The target is a bacterial MPN domain-containing protein.

Target sequence: MTLVLGPAQLAAIRQHGEADYPHEACGLLGGMLDDDRGVVVQLVPLANQRTDAARNRYLIDPEAFRRAQARLDRDELEVLGVYHSHPDHPPEPSAFDREHAWPRLSYVIVGVARGRAGEVKSWRLSDDRAGFAQEPIILEERKVAWQSPS

Starting minibinder sequence: RRRNRFRGYRVEVYPLDPDRPPVEQDVDVEPLGGNRFRLDVDLPDDIDSDYYLVQLVKRRRRFPQVVVRFYEPERIGDNRIRIDARITIRRRR

This is the structural model for those sequences.
Amino acid sequence: MTLVLGPAQLAAIRQHGEADYPHEACGLLGGMLDDDRGVVVQLVPLANQRTDAARNRYLIDPEAFRRAQARLDRDELEVLGVYHSHPDHPPEPSAFDREHAWPRLSYVIVGVARGRAGEVKSWRLSDDRAGFAQEPIILEERKVAWQSPS
Amino acid sequence: RRRNRFRGYRVEVYPLDPDRPPVEQDVDVEPLGGNRFRLDVDLPDDIDSDYYLVQLVKRRRRFPQVVVRFYEPERIGDNRIRIDARITIRRRR
């Protein structure tokens, strides 16, 4: 499985991570499945309503996730996965991330060191839930009609 | 009524619980017509979630995978819930 992002979408993820620093930014990846490629069409930022950093994940607020999902439904897009930032940590899944992930979703992580966004990586849970495997990100300039506003 | 199946797709159900890893639950599936279906789930005693993720997965096609939505369940008994779900299965044209 490969994740396809436009350069503007990658920039938006990085910008969201910087804007929310030192708090964790998060959002949904909306798009379409095309063979083994997840083509991201729309980002849906999530408001983080928790202040507890140990529990400050989009997974802790299911109502926010559900409302963002309803927005993607109106645009006839699938939930491909989620993105979130790691303030002052690398763009790699934590033990908590690995333990709480669902299968068949992309987990995009941007590291934000001292307020500056760095590398963006994507990860998927293995079928046996033993760990995350890195998912390639392909950057493509999307010219299709369904490219969403951010 | 089928177990974990809807229209040739495998149905996977995961409770959302921030304090524990997601664990797939077995479900009985009743078609309700069109793209609607009913899931009845017997839960272990230690699962008490207000939200569930439902996935439809088909592996016979080259790469079709349907990621489905969160649902709030109806509690229909001790350790038993019901989800009336509606999923648009994507058409190619």

All structures and outcomes described here were computed from predicted models of the interface, and none was measured.

The first trial, V57D, was disfavored by the calculation. On a binder strand, V57 had rested against the target's R104. Aspartate kept that contact and added a salt bridge, but the charge pairing brought no net benefit, perhaps because aspartate suits a strand less well than valine. The starting design remained the incumbent.

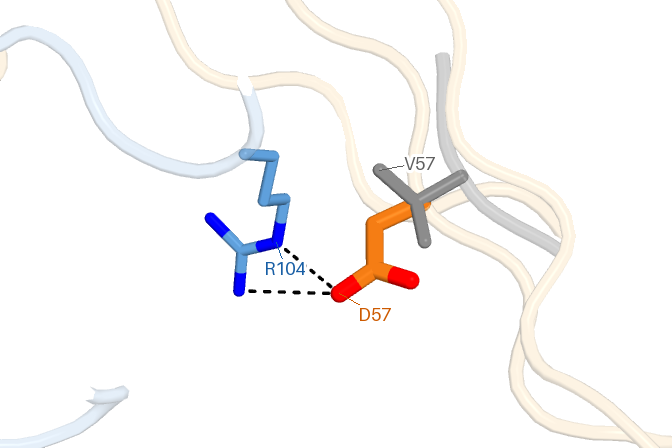
V57D beside the target's R104, with the old side chain in gray, the new one in orange and target residues in blue. In every panel, a dashed line is a polar contact in that particular model; the discussion ignores those that don't recur across predictions.

The calculation disfavored E72S. The loop glutamate had only grazed the target's R66, whereas serine made a backbone hydrogen bond to it. However, the binder adopted a different pose, so the result cannot be read from this one contact.

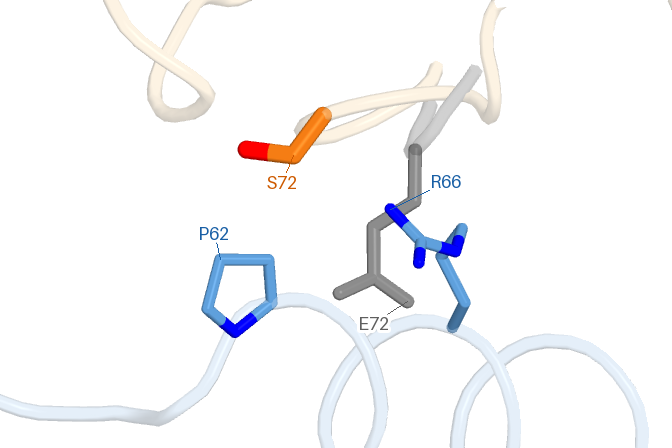
E72S with the target's P62 and R66, the old binder overlaid on the new pose.

F70V was favored and became the incumbent. Like phenylalanine, valine at this strand position packed against F65 and R66 of a target helix and kept a backbone hydrogen bond to the target's Q69. Elsewhere, binder Q55 gained packing on target P103, while binder Y14 and F63 lost contact with target W102 and D35, respectively. A compact, β-branched side chain may fit this helix face more comfortably while also supporting the strand.

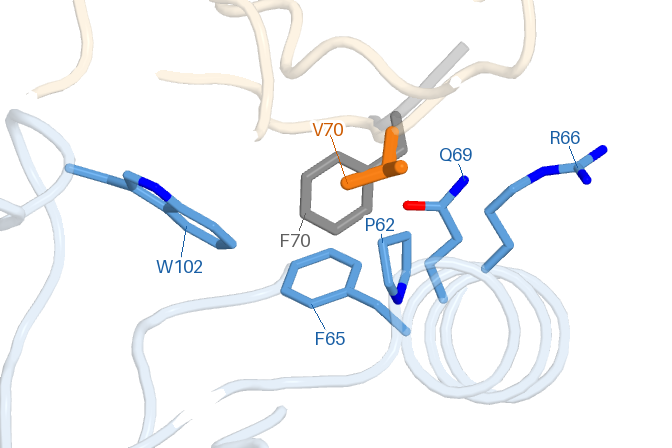
F70V among the target's P62, F65, R66, Q69 and W102.

Next came P22V, which the calculation strongly disfavored. The loop proline had lain against the target's H100 and W102, but valine left both and only brushed target R129 as the pose shifted. Proline probably both shapes the loop and offers a ring to these aromatic side chains.

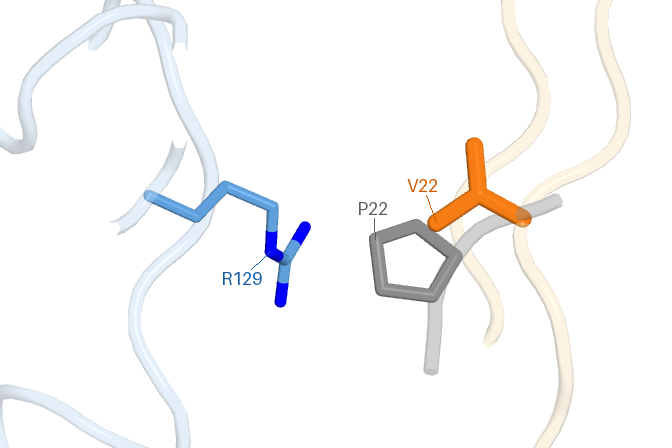
P22V near the target's R129, the old binder overlaid on the new pose.

R90L made little difference and was not kept. The loop arginine had formed a salt bridge with the target's E78 and a hydrogen bond to the backbone of its E76. Leucine instead packed along target E76, L77 and E78, with a backbone hydrogen bond to E78. The salt bridge appeared dispensable.

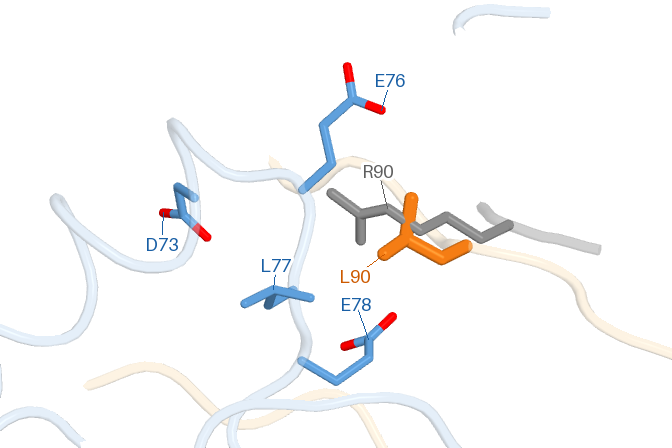
R90L beside the target's D73, E76, L77 and E78.

L16Q was heavily disfavored. From a binder loop, leucine had packed on the target's P62 and W102. Glutamine kept W102 but exchanged P62 for H100, and in the shifted pose binder Y51 and Q55 lost hydrogen bonds to target E63 and P103, respectively. A polar amide seems a poor match for this hydrophobic patch.

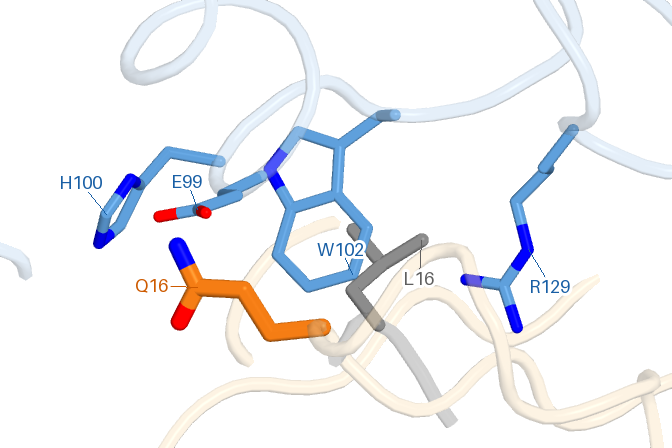
L16Q with the target's E99, H100, W102 and R129, the old binder overlaid on the new pose.

The calculation also strongly disfavored L16K. Of leucine's two partners on the target, lysine retained only W102, and the binder settled into a different pose. Its long carbon chain could still meet the tryptophan, but its charged tip was probably unwelcome in the original site.

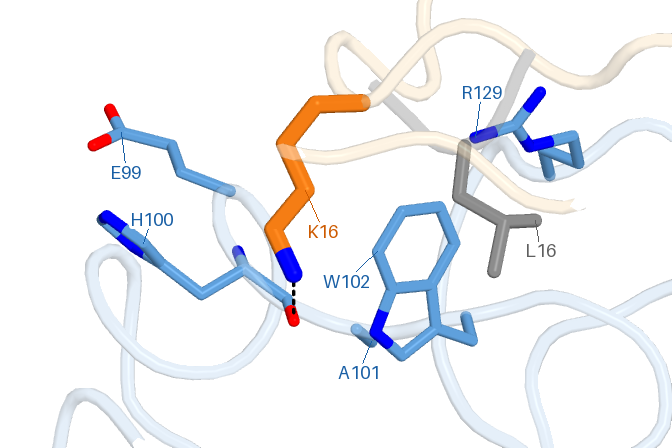
L16K with the target's H100, W102 and R129, the old binder overlaid on the new pose.

Y51A was disfavored by a wide margin. This loop tyrosine had packed against the target's P62 and R66 and hydrogen-bonded to its E63, whereas alanine scarcely reached P62. The pose shifted, and binder R69 and V70 lost their respective contacts with target D73 and F65. The tyrosine may therefore help seat the binder along the whole helix.

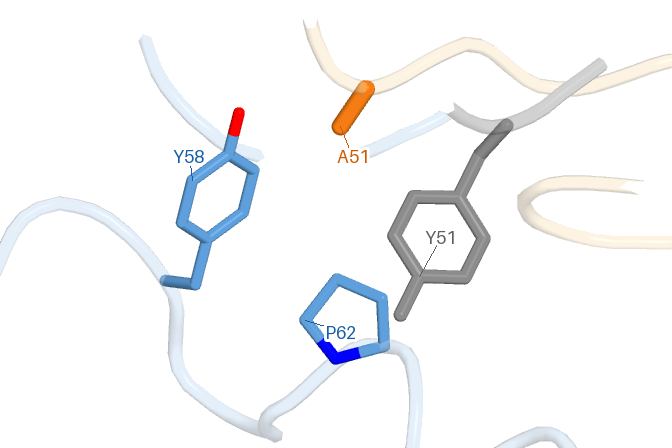
Y51A near the target's Y58 and P62, the old binder overlaid on the new pose.

V70P was strongly disfavored, and the complex could not be modelled with confidence. That left no reliable contacts to compare with valine's packing on target F65 and R66 or its backbone hydrogen bond to target Q69. Proline has no backbone NH and fits poorly within strands, so it may have disrupted the local structure.

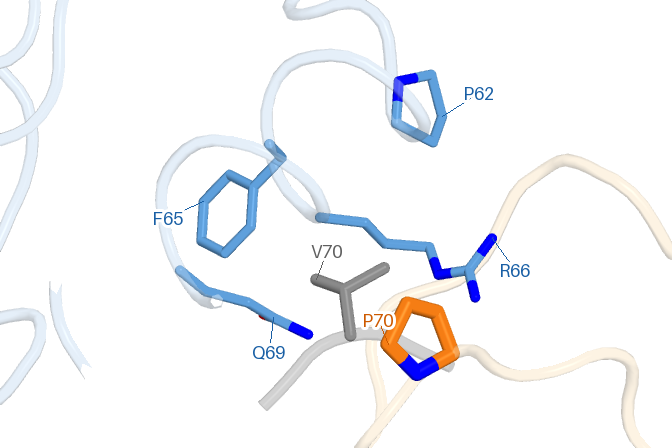
V70P laid onto the earlier pose, with the target's P62, F65, R66 and Q69.

With V70W, the calculation was again strongly unfavorable. Tryptophan packed on the target's P62, F65 and W102, but gave up valine's contact with R66 and the backbone hydrogen bond to Q69. Binder Y51 also lost its hydrogen bond to target E63. Together with the gain from replacing phenylalanine, this suggests that bulk here interferes with neighboring interactions.

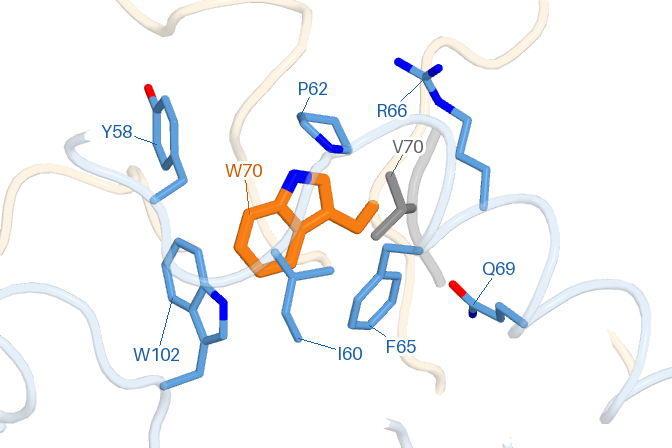
V70W among the target's P62, F65, R66, Q69 and W102.

R90S was neither favored nor disfavored. Serine lost arginine's salt bridge and hydrogen bond, making only glancing contact with the target's E78. A salt bridge appeared elsewhere, between binder R62 and target D36, and may have offset some of the loss.

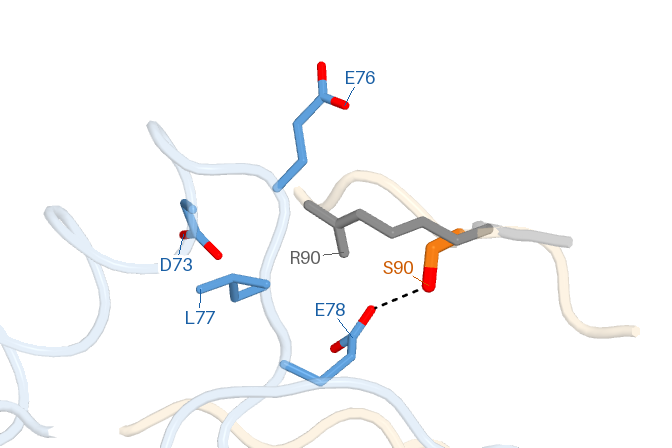
R90S beside the target's E76 and E78.

R90I likewise left the outcome essentially unchanged, and the incumbent stayed. Isoleucine made no consistent contact with the target, where arginine had engaged E76 and E78. Since leucine, serine and isoleucine were all tolerated, this position probably contributes little.

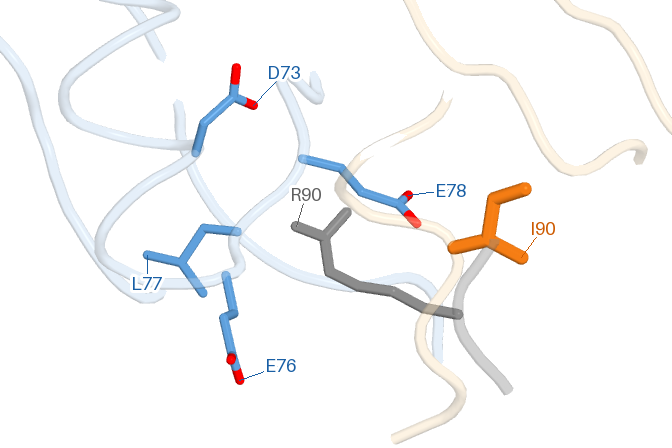
R90I near the target's D73, E76 and E78.

The calculation was indifferent to P18R, which was not carried forward. The loop proline had only skimmed the target's R57, F96 and H100. Arginine lay along the target from N56 to L59, and there were backbone hydrogen bonds with its R57 and H100. The contacts do not explain why this richer interface brought no advantage.

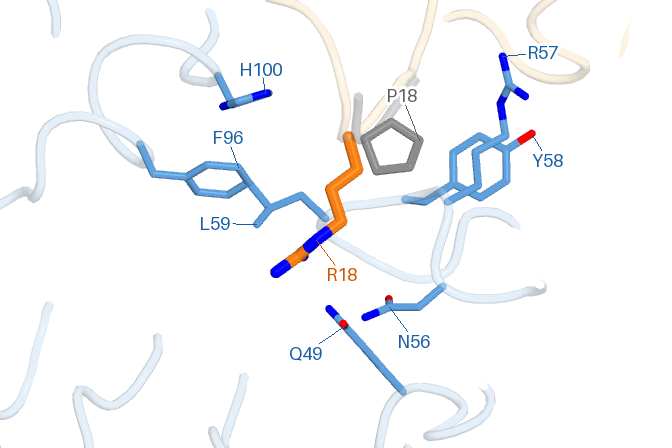
P18R with the target's N56, R57, Y58, L59 and H100.

L16A was sharply disfavored. Alanine kept no steady contact with the target, where leucine had touched P62 and W102. As the pose shifted, binder P22 left target H100 and binder Y51 lost its hydrogen bond to target E63. Being nonpolar was apparently not enough, and the side chain also needed the size to reach the patch.

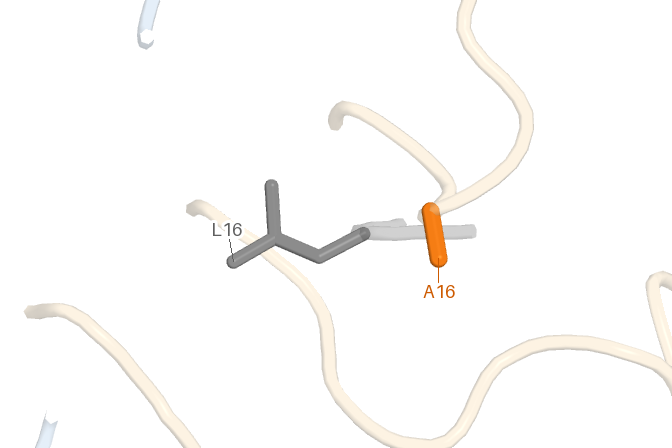
L16A, the old binder overlaid on the new pose, with no target residue close enough to be drawn.

The calculation strongly disfavored R69Q. From its strand, the binder's arginine had formed salt bridges with the target's D73 and E78. Glutamine made a backbone hydrogen bond to the target's own Q69 and touched its L105, but lost both charge pairs. Binder R10 also came close to the like-charged target R104. Unlike position 90, position 69 seems to need a positive charge facing these acidic residues.

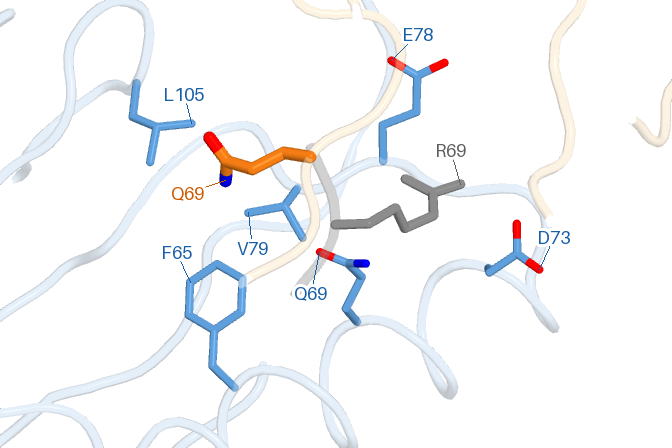
R69Q among the target's Q69, D73, E78 and L105.

D19S was favored by the calculation and joined F70V in the new incumbent. The loop aspartate had formed a salt bridge with the target's R57, while serine only lightly touched target H100. Around it, binder Y14 regained target W102, L16 gained target F65 and P18 gained target P62. Binder E72 also no longer sat close to the like-charged target E63. Giving up the salt bridge may have freed the loop to settle onto the hydrophobic patch.

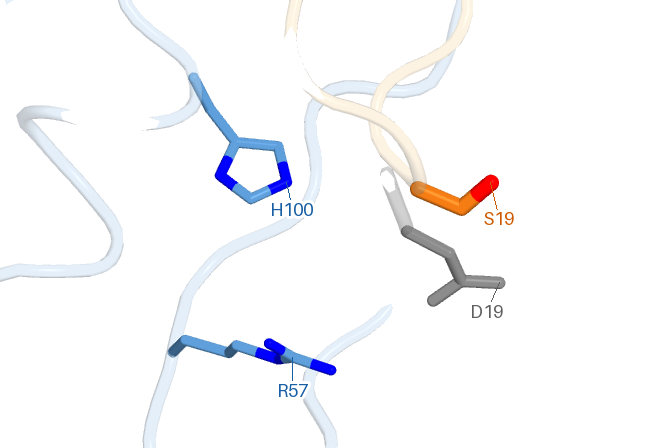
D19S with the target's R57 and H100.

Y51H was heavily disfavored. Histidine hardly met the target's P62, losing tyrosine's packing on P62, E63 and R66 and its hydrogen bond to E63. The pose shifted, and binder L16 came away from target P62 and F65. As with alanine, the shorter side chain apparently could not hold the binder against the helix.

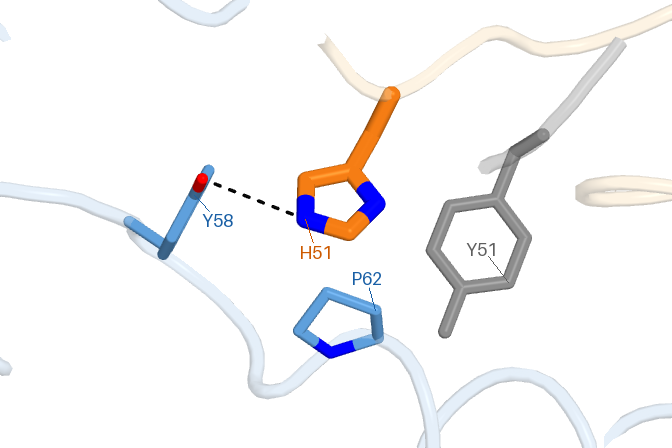
Y51H near the target's Y58 and P62, the old binder overlaid on the new pose.

L16Y came out about level with the incumbent and was not kept. Tyrosine preserved leucine's packing on the target's P62, F65 and W102 and added a hydrogen bond to the backbone of its I60, although binder P18 and L53 lost contact with target P62 and F65, respectively. Set against glutamine, lysine and alanine, this suggests that a sizeable, mostly hydrophobic side chain is what matters.

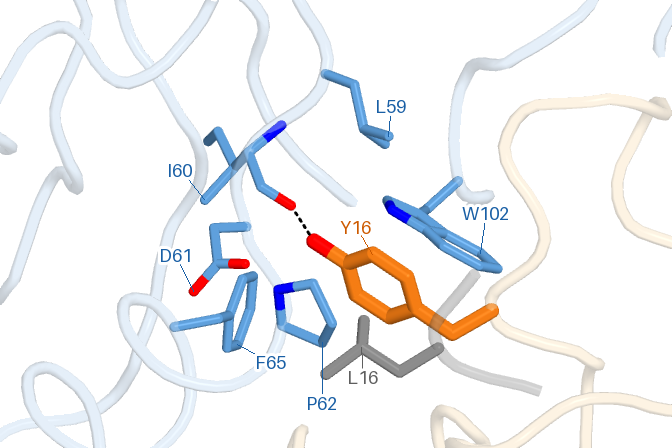
L16Y among the target's I60, P62, F65 and W102.

The best design overall was D19S/F70V. The calculation favored it strongly over the starting design, and its interface was predicted with confidence.

Final sequence: RRRNRFRGYRVEVYPLDPSRPPVEQDVDVEPLGGNRFRLDVDLPDDIDSDYYLVQLVKRRRRFPQVVVRVYEPERIGDNRIRIDARITIRRRR

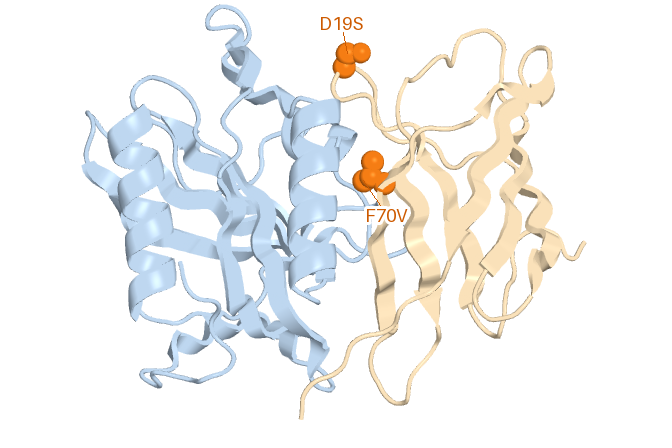
The final complex, with the target in pale blue, the binder in pale orange and the D19S/F70V side chains as orange spheres.

For this target, the predictions favor a binder that covers the patch formed by P62, F65 and W102 and sits closely against the helix bearing E63 and R66. On the binder, that means leucine or tyrosine at 16, proline at 22 against target H100 and W102, tyrosine at 51 reaching target E63, and a compact valine at 70. They also favor arginine at 69, paired with target D73 and E78, and serine over aspartate at 19. Binder E12, Y14, L53 and Q55 contacted the target's W102 to R104 stretch in the final model, but their importance went untested. Positions 18 and 90 tolerated the mutations tried.

The predictions argue against small, charged or strongly polar aliphatic side chains at 16, shorter ones at 51, proline or large aromatics at 70, and neutralizing 69. They also disfavor valine at 22, aspartate at 57 and serine at 72. An extra salt bridge or hydrogen bond was no guarantee of better predicted binding, and the calculation favored designs that preserved the central packing and the pose.